Nanobody mutations at the interface with a putative Se/S carrier protein

The target was a putative Se/S carrier protein-like domain-containing protein from Bacillota.

Target sequence: MKEYYIAVFKSKNYAMQIFYTLENHGYYFFNLISTPAQISGGCGYSIKFNRLSDIEYFRIVAGDLNSILQGVYSVERINGKRYYENITI

Starting nanobody, numbered sequentially along the chain: QVQLQESGGGLVQAGGSLRLSCAASGRVFSINIMGWFRKAPGKEREFVAAIFLGVGVLYYADSVKGRFAFSRDNAKNTVYLQMNSLKPEDTAVYYCVAFTLPSVRNRNSRGDDYWGQGTQVTVSS

Co-folded model of the target and the binder:
């Protein structure tokens, strides 16, 4: 069962700009998190979100989301361990 | 509940112009974002333009900046997309969209999103 999604950006500045822009507009259901070590070696920031359709908010504020994304991952817990799957959006 | 009705699509030659309209009805007081997305066959849905209604800030996809202009008529709860210098790559079904703010009583709630039925824009070379 998929638990949540993570958007990983080409730089932490993109993640921070998108996150804080949306927060400033009243959208508080995103989380700015450290990128999991399994994905980028534990450096940088990513945005955690609960529904894949909420990526549309990133598309609105980003200008060209595809040019600044490194990837989007679904996160699933199986037997207490997290698995990350790169997904096409 | 919010209902959205698009109009203004059609067939146009490259270099031409079209103006899309989207009228909102129902519980319009809750709408915080109004905008446009488009979907072409074989492509992912793409953001085009939107306004954050409270502060009046406009966002455009980089692919349409300088060619498309967003405007609104608050009295009619209607937004417009003036599309100039149209290219064959702009061919798509254009969807009006509205996003509401989440309830302040539920910190983790998302707002609602409403989508129109779509209007076809076809740009011939």

All structures and binding outcomes described here came from computation, and none was measured experimentally.

1. Phe99→Met replaced a binder CDR3 ring that lay against target Glu56, Tyr57 and Ile60. The mutant scored below the starting design, which remained the reference. Methionine kept Tyr57 and Ile60 but lost Glu56. At target Tyr27, binder Thr100 lost its backbone hydrogen bond while binder Phe52 gained a contact. A flexible chain probably covered the target helix less fully than a ring.

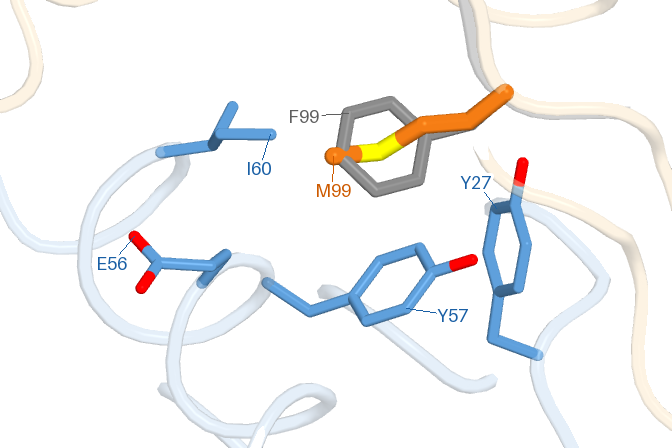
Phe99→Met, with the old side chain in gray, the new one in orange and target Tyr27, Glu56, Tyr57 and Ile60 in blue. Only one of the repeated predictions is pictured each time, with dashes for its possible hydrogen bonds; the text goes by what most predictions agree on, which may be fewer bonds.

2. Val55→Ser + Pro102→Asn changed a CDR2 valine that grazed target His25 and a CDR3 proline resting on target Tyr27 and Phe29. Predicted affinity increased, and this mutant became the reference. Ser55 still only grazed His25, and Asn102 made no lasting contact. Elsewhere, binder Phe52 gained packing against Tyr27, as did binder Val57 and Tyr59 against His25. Binder Phe37 lost target Arg59 and Ile60, and binder Thr100 its backbone hydrogen bond. The benefit may have come from a resettling of the loops, but neither mutation could be credited alone.

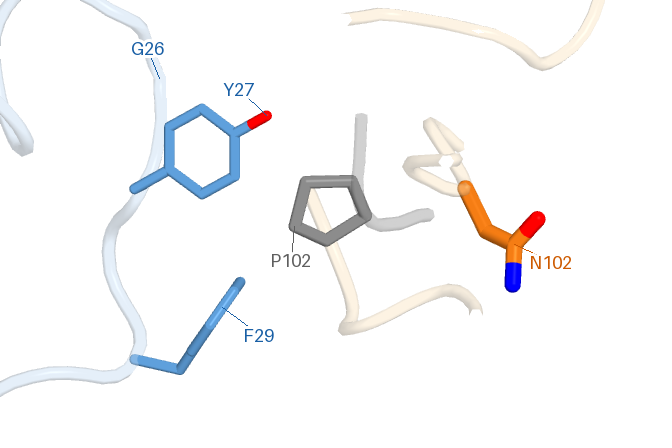
Pro102→Asn, shown with target Gly26, Tyr27 and Phe29.

3. Ile33→Val + Tyr59→Met altered two residues touching target Ile60. In CDR1, Ile33 also met target Tyr27 and Tyr57; in CDR2, Tyr59 met target Val61 and hydrogen-bonded to His25. Computed binding went down sharply. No reliable pose emerged, so reduced nonpolar coverage and removal of the tyrosine hydroxyl were only possible causes.

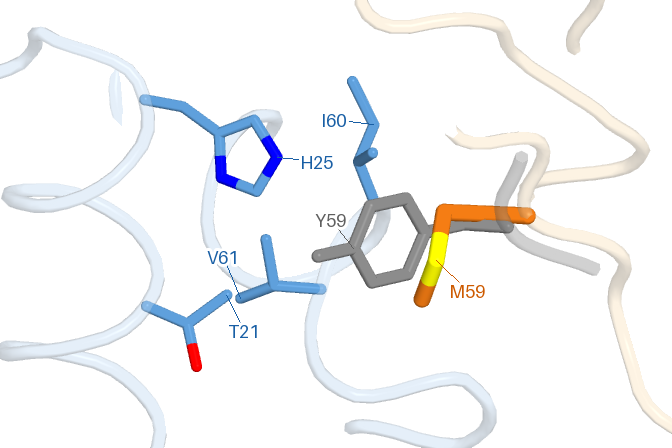
Tyr59→Met, shown with target Thr21, His25, Ile60 and Val61.

4. Leu101→Phe enlarged a CDR3 side chain that contacted target Tyr27 and Phe29. This mutant came out behind in the prediction. The ring retained only Tyr27, and binder Asn108 lost its hydrogen bond to the backbone of target Gly26. Branched leucine apparently fitted the two target rings better than a rigid aromatic did.

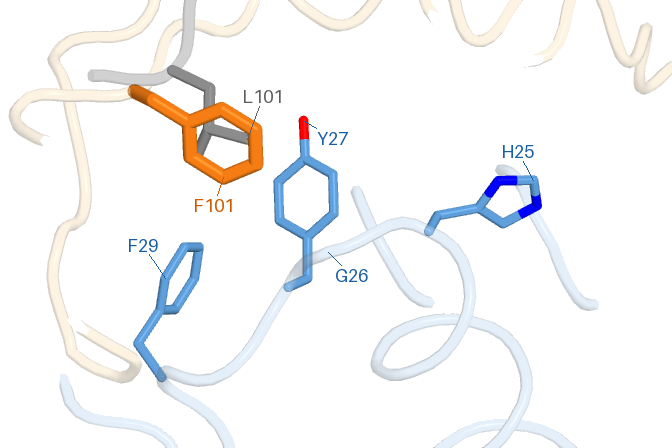
Leu101→Phe, with target His25, Gly26, Tyr27 and Phe29.

5. Phe52→Ser removed a CDR2 ring that touched target His25, Tyr27, Ile60 and Val61. The mutant scored far below the reference and could not be placed on the target with confidence. A small polar side chain presumably left this largely hydrophobic patch uncovered.

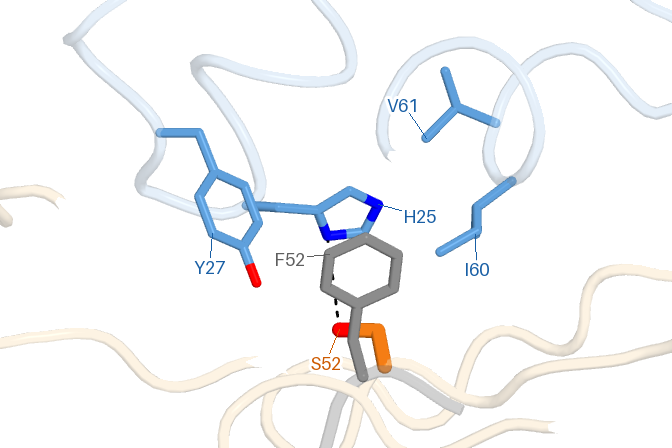
Phe52→Ser, with target His25, Tyr27, Ile60 and Val61.

6. Phe52→Tyr + Gly111→Val added a hydroxyl to the same ring and a side chain to a CDR3 glycine that brushed target Arg51. Predicted affinity decreased greatly, and the binding pose was uncertain. Burying the hydroxyl or restricting the loop could each have been costly, but the effects were not separated.

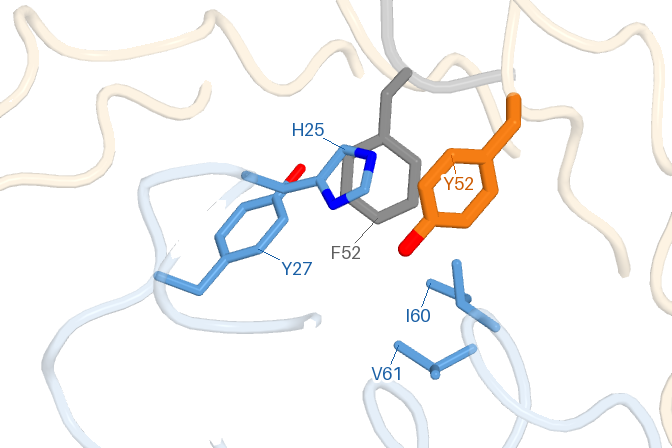
Phe52→Tyr, with target His25, Tyr27, Ile60 and Val61.

7. Asn32→Tyr replaced a CDR1 amide that lay against target Tyr27 and hydrogen-bonded to it. The mutant was expected to be a much weaker binder. Tyr32 kept the packing without the hydrogen bond. New contacts from binder Ala50 to target Ile60 and binder Arg107 to target Tyr28 did not compensate, suggesting that the compact amide mattered.

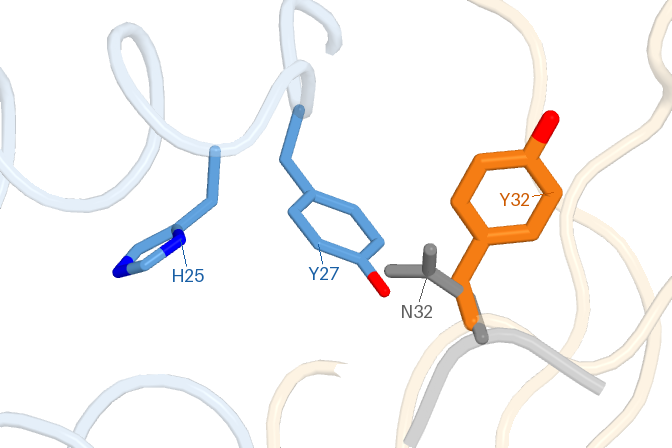
Asn32→Tyr, with target His25 and Tyr27.

8. Asn32→Leu exchanged that same partner of target Tyr27 for a nonpolar residue of similar shape. Computed binding fell steeply, with no dependable model of the complex. Because leucine is close to asparagine in size, the result pointed more toward lost hydrogen bonding than toward crowding.

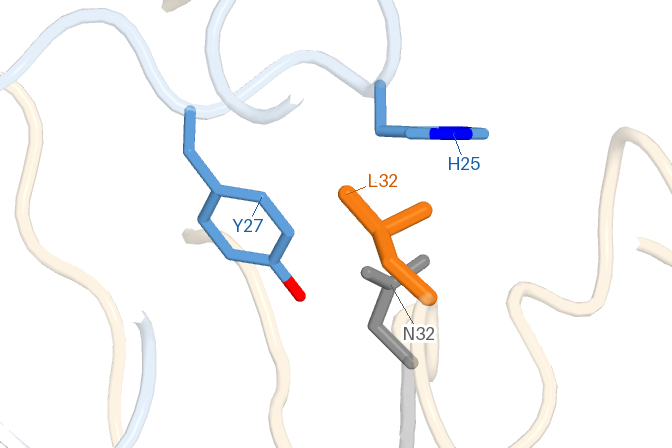
Asn32→Leu, with target His25 and Tyr27.

9. Phe99→Val put a short, branched residue in place of the ring on target Glu56, Tyr57 and Ile60. It came out far behind in the prediction and yielded no trustworthy pose. Valine probably lacked the reach that had let methionine preserve part of this packing.

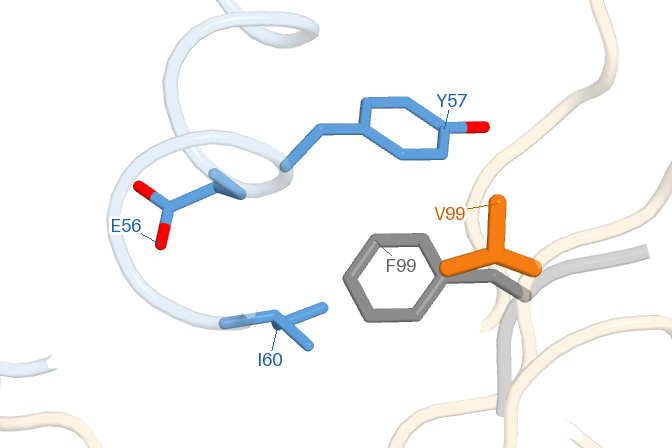
Phe99→Val, with target Glu56, Tyr57 and Ile60.

10. Phe99→Tyr + Asn108→Ile hydroxylated that ring and replaced the CDR3 amide bonded to the backbone of target Gly26. The pair scored below the reference. Tyr99 kept the ring's partners and binder Ala50 gained target Ile60, but Ile108 had no persistent contact. The missing hydrogen bond was a plausible cause, although a cost from the hydroxyl could not be excluded.

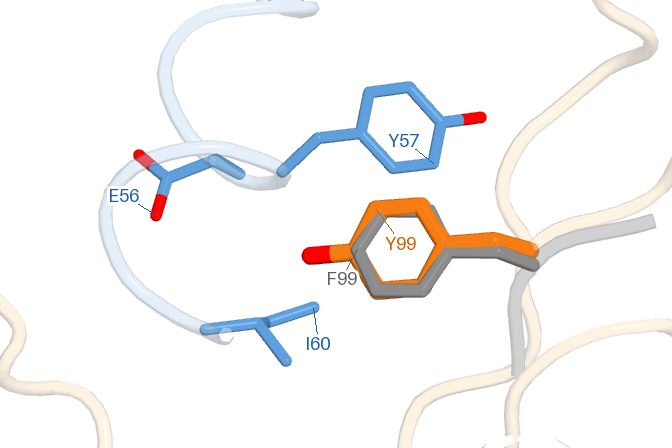
Phe99→Tyr, with target Glu56, Tyr57 and Ile60.

11. Asn32→Phe substituted a nonpolar ring for the amide bonded to target Tyr27. A large decrease in predicted affinity followed. Phe32 touched Tyr27 without a hydrogen bond, binder Asp62 lost its packing against target Gly63, and binder Asn108 lost its bond to target Gly26. Together with tyrosine and leucine, this suggested that position 32 needed a small hydrogen-bonding side chain.

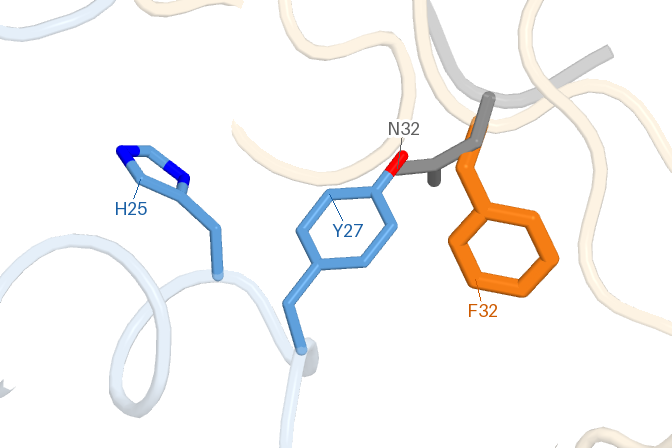
Asn32→Phe, with target His25 and Tyr27.

12. Ala50→Tyr + Gly111→Tyr introduced rings at CDR2 and CDR3 positions that lightly touched target Ile60 and Arg51, respectively. The mutant scored far below the reference, and its placement was unresolved. Either site may have lacked room. Both mutants that replaced Gly111 fared poorly, but each carried a second mutation.

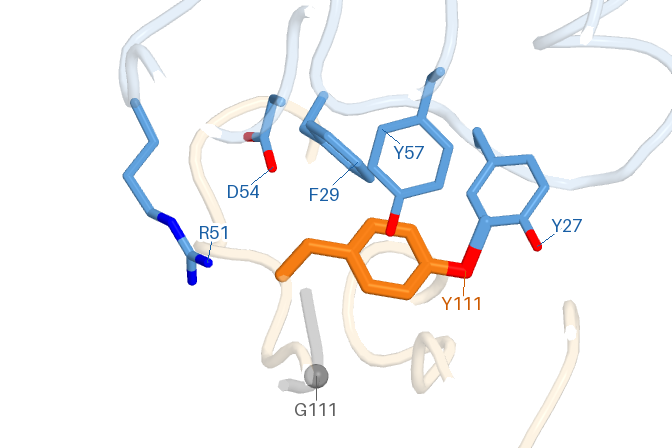
Gly111→Tyr, with target Tyr27, Phe29, Arg51, Asp54 and Tyr57.

13. Leu101→Gln + Arg110→Lys changed two CDR3 residues. Leu101 contacted target Tyr27 and Phe29. Arg110 lay against target Phe29, Asp54 and the like-charged Arg51, with a salt bridge to Asp54 and a hydrogen bond to Ser53. Computed binding went down markedly. Gln101 kept only Phe29, and Lys110 only Arg51. Binder Asn32 and Asp62 lost their hydrogen bonds to the target, although CDR2 gained contacts with target Leu22, His25 and Ile60. Lysine apparently could not reproduce the polar network of arginine despite sharing its charge, and glutamine's polarity may also have contributed.

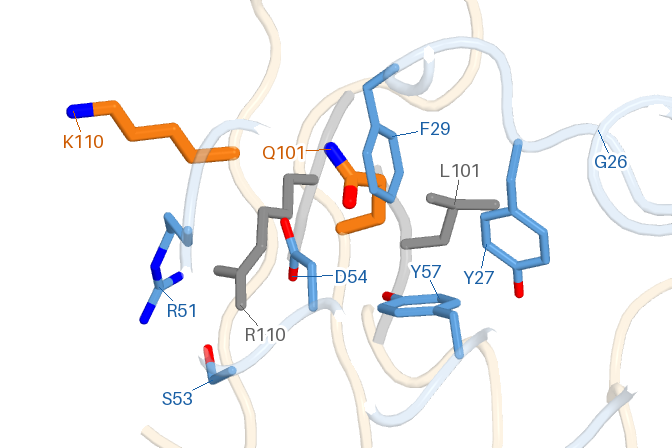
Leu101→Gln + Arg110→Lys, with target residues including Tyr27, Phe29, Arg51, Ser53 and Asp54.

14. Gly54→Lys added a positive side chain at a CDR2 position with no stable target contact. The mutant came out ahead in the prediction and became the reference. Lys54 also stayed free of lasting contacts, and the only gain was packing between binder Asp62 and target Asp64. The contacts did not clearly explain the improvement.

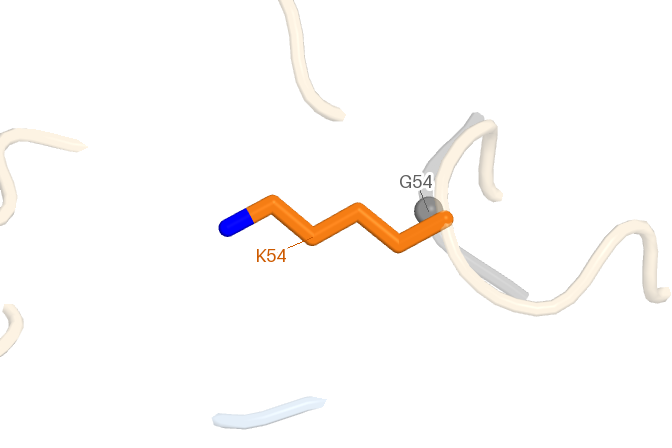
Gly54→Lys, with no target residue near enough to be drawn.

15. Thr100→Val swapped a hydroxyl for a methyl group on a CDR3 residue that only skimmed target Tyr57. Predicted affinity decreased relative to the new reference. Val100 made no consistent contact and nothing else changed at the interface, so the cause was unclear; the hydroxyl may have helped to shape the loop.

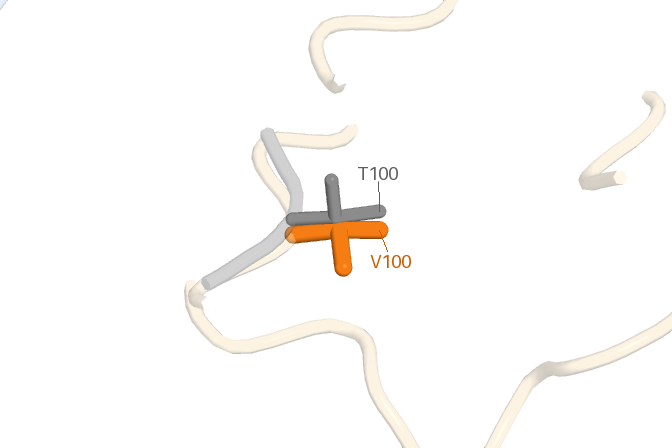
Thr100→Val, with no target residue within drawing range.

16. Phe99→Arg + Asn108→Tyr replaced the ring on target Glu56, Tyr57 and Ile60, along with the amide that bonded to target Gly26 and touched Tyr28. A far weaker binder was predicted. Arg99 lost Ile60 and formed no salt bridge with Glu56, while Tyr108 merely rested against Gly26. The loss of nonpolar packing and of the hydrogen bond could both have contributed.

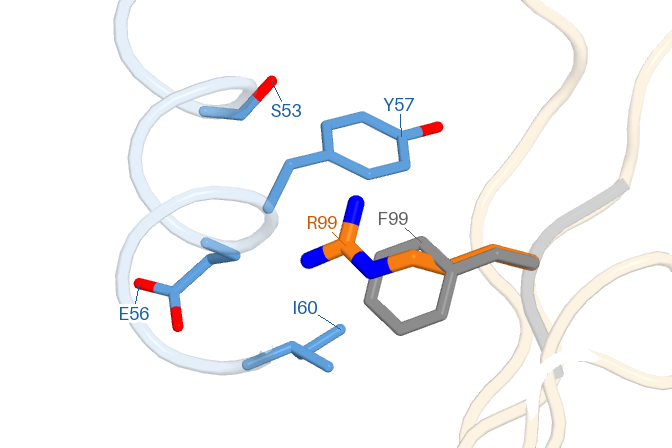
Phe99→Arg, with target Ser53, Glu56, Tyr57 and Ile60.

17. Asp113→Ile made an acidic CDR3 residue hydrophobic; the aspartate had no sustained target contact. Computed binding went up, and the mutation was kept. Ile113 packed against target Glu56 and Tyr57. Binder Ala50 and Leu101 gained target Ile60 and Gly26, respectively, and binder Thr100 recovered its backbone hydrogen bond to target Tyr27. In exchange, binder Phe52 left Tyr27, and target His25 lost its packing with binder Val57 and its hydrogen bond with Tyr59. Isoleucine probably extended coverage of the helix while removing a negative charge near Glu56.

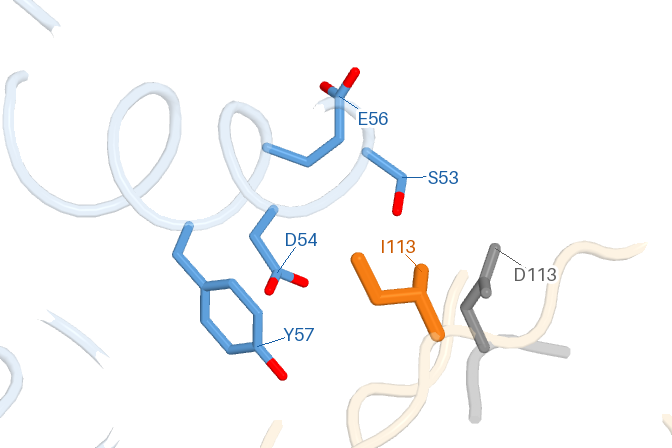
Asp113→Ile, with target Ser53, Asp54, Glu56 and Tyr57.

The best design overall carried Gly54→Lys + Val55→Ser + Pro102→Asn + Asp113→Ile. It scored far above the starting nanobody, and its interface was modelled with confidence.

Final sequence: QVQLQESGGGLVQAGGSLRLSCAASGRVFSINIMGWFRKAPGKEREFVAAIFLKSGVLYYADSVKGRFAFSRDNAKNTVYLQMNSLKPEDTAVYYCVAFTLNSVRNRNSRGDIYWGQGTQVTVSS

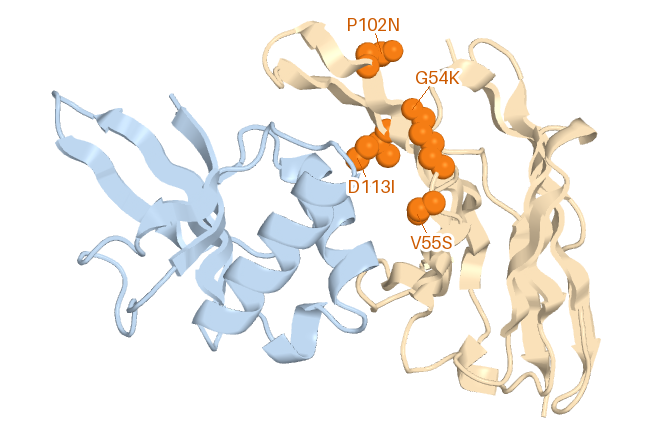
The whole final complex, with the target in pale blue, the binder in pale orange and side chains that differ from the start as orange spheres.

The predictions favored broad hydrophobic coverage of the target helix from Glu56 to Val61. In the final binder this came from Ile33, Ala50, Phe52, Tyr59, Phe99 and Ile113, supported by framework Phe37, Phe47 and Trp115. Phenylalanine fared best among the residues tried at positions 52 and 99, and isoleucine was preferred to aspartate at 113. Target Tyr27 was best served by a small hydrogen-bonding amide at binder position 32 and an aliphatic leucine at 101, with threonine retained at 100.

Complementary charges bordered this core in the final model: binder Arg45, Arg107 and Asp112 paired with target Glu56, Glu23 and Arg51, respectively, though none was tested by mutation. The earlier contacts of binder Asn108 and Arg110 were absent from that model, so their roles were less certain. Changes at binder position 54, and at 55 and 102 together, helped despite little direct contact from the new residues. The predictions argued against shrinking the rings at 52 and 99, putting hydrophobic or aromatic residues at 32 and, on the evidence of paired mutations only, adding bulk at 50 or 111.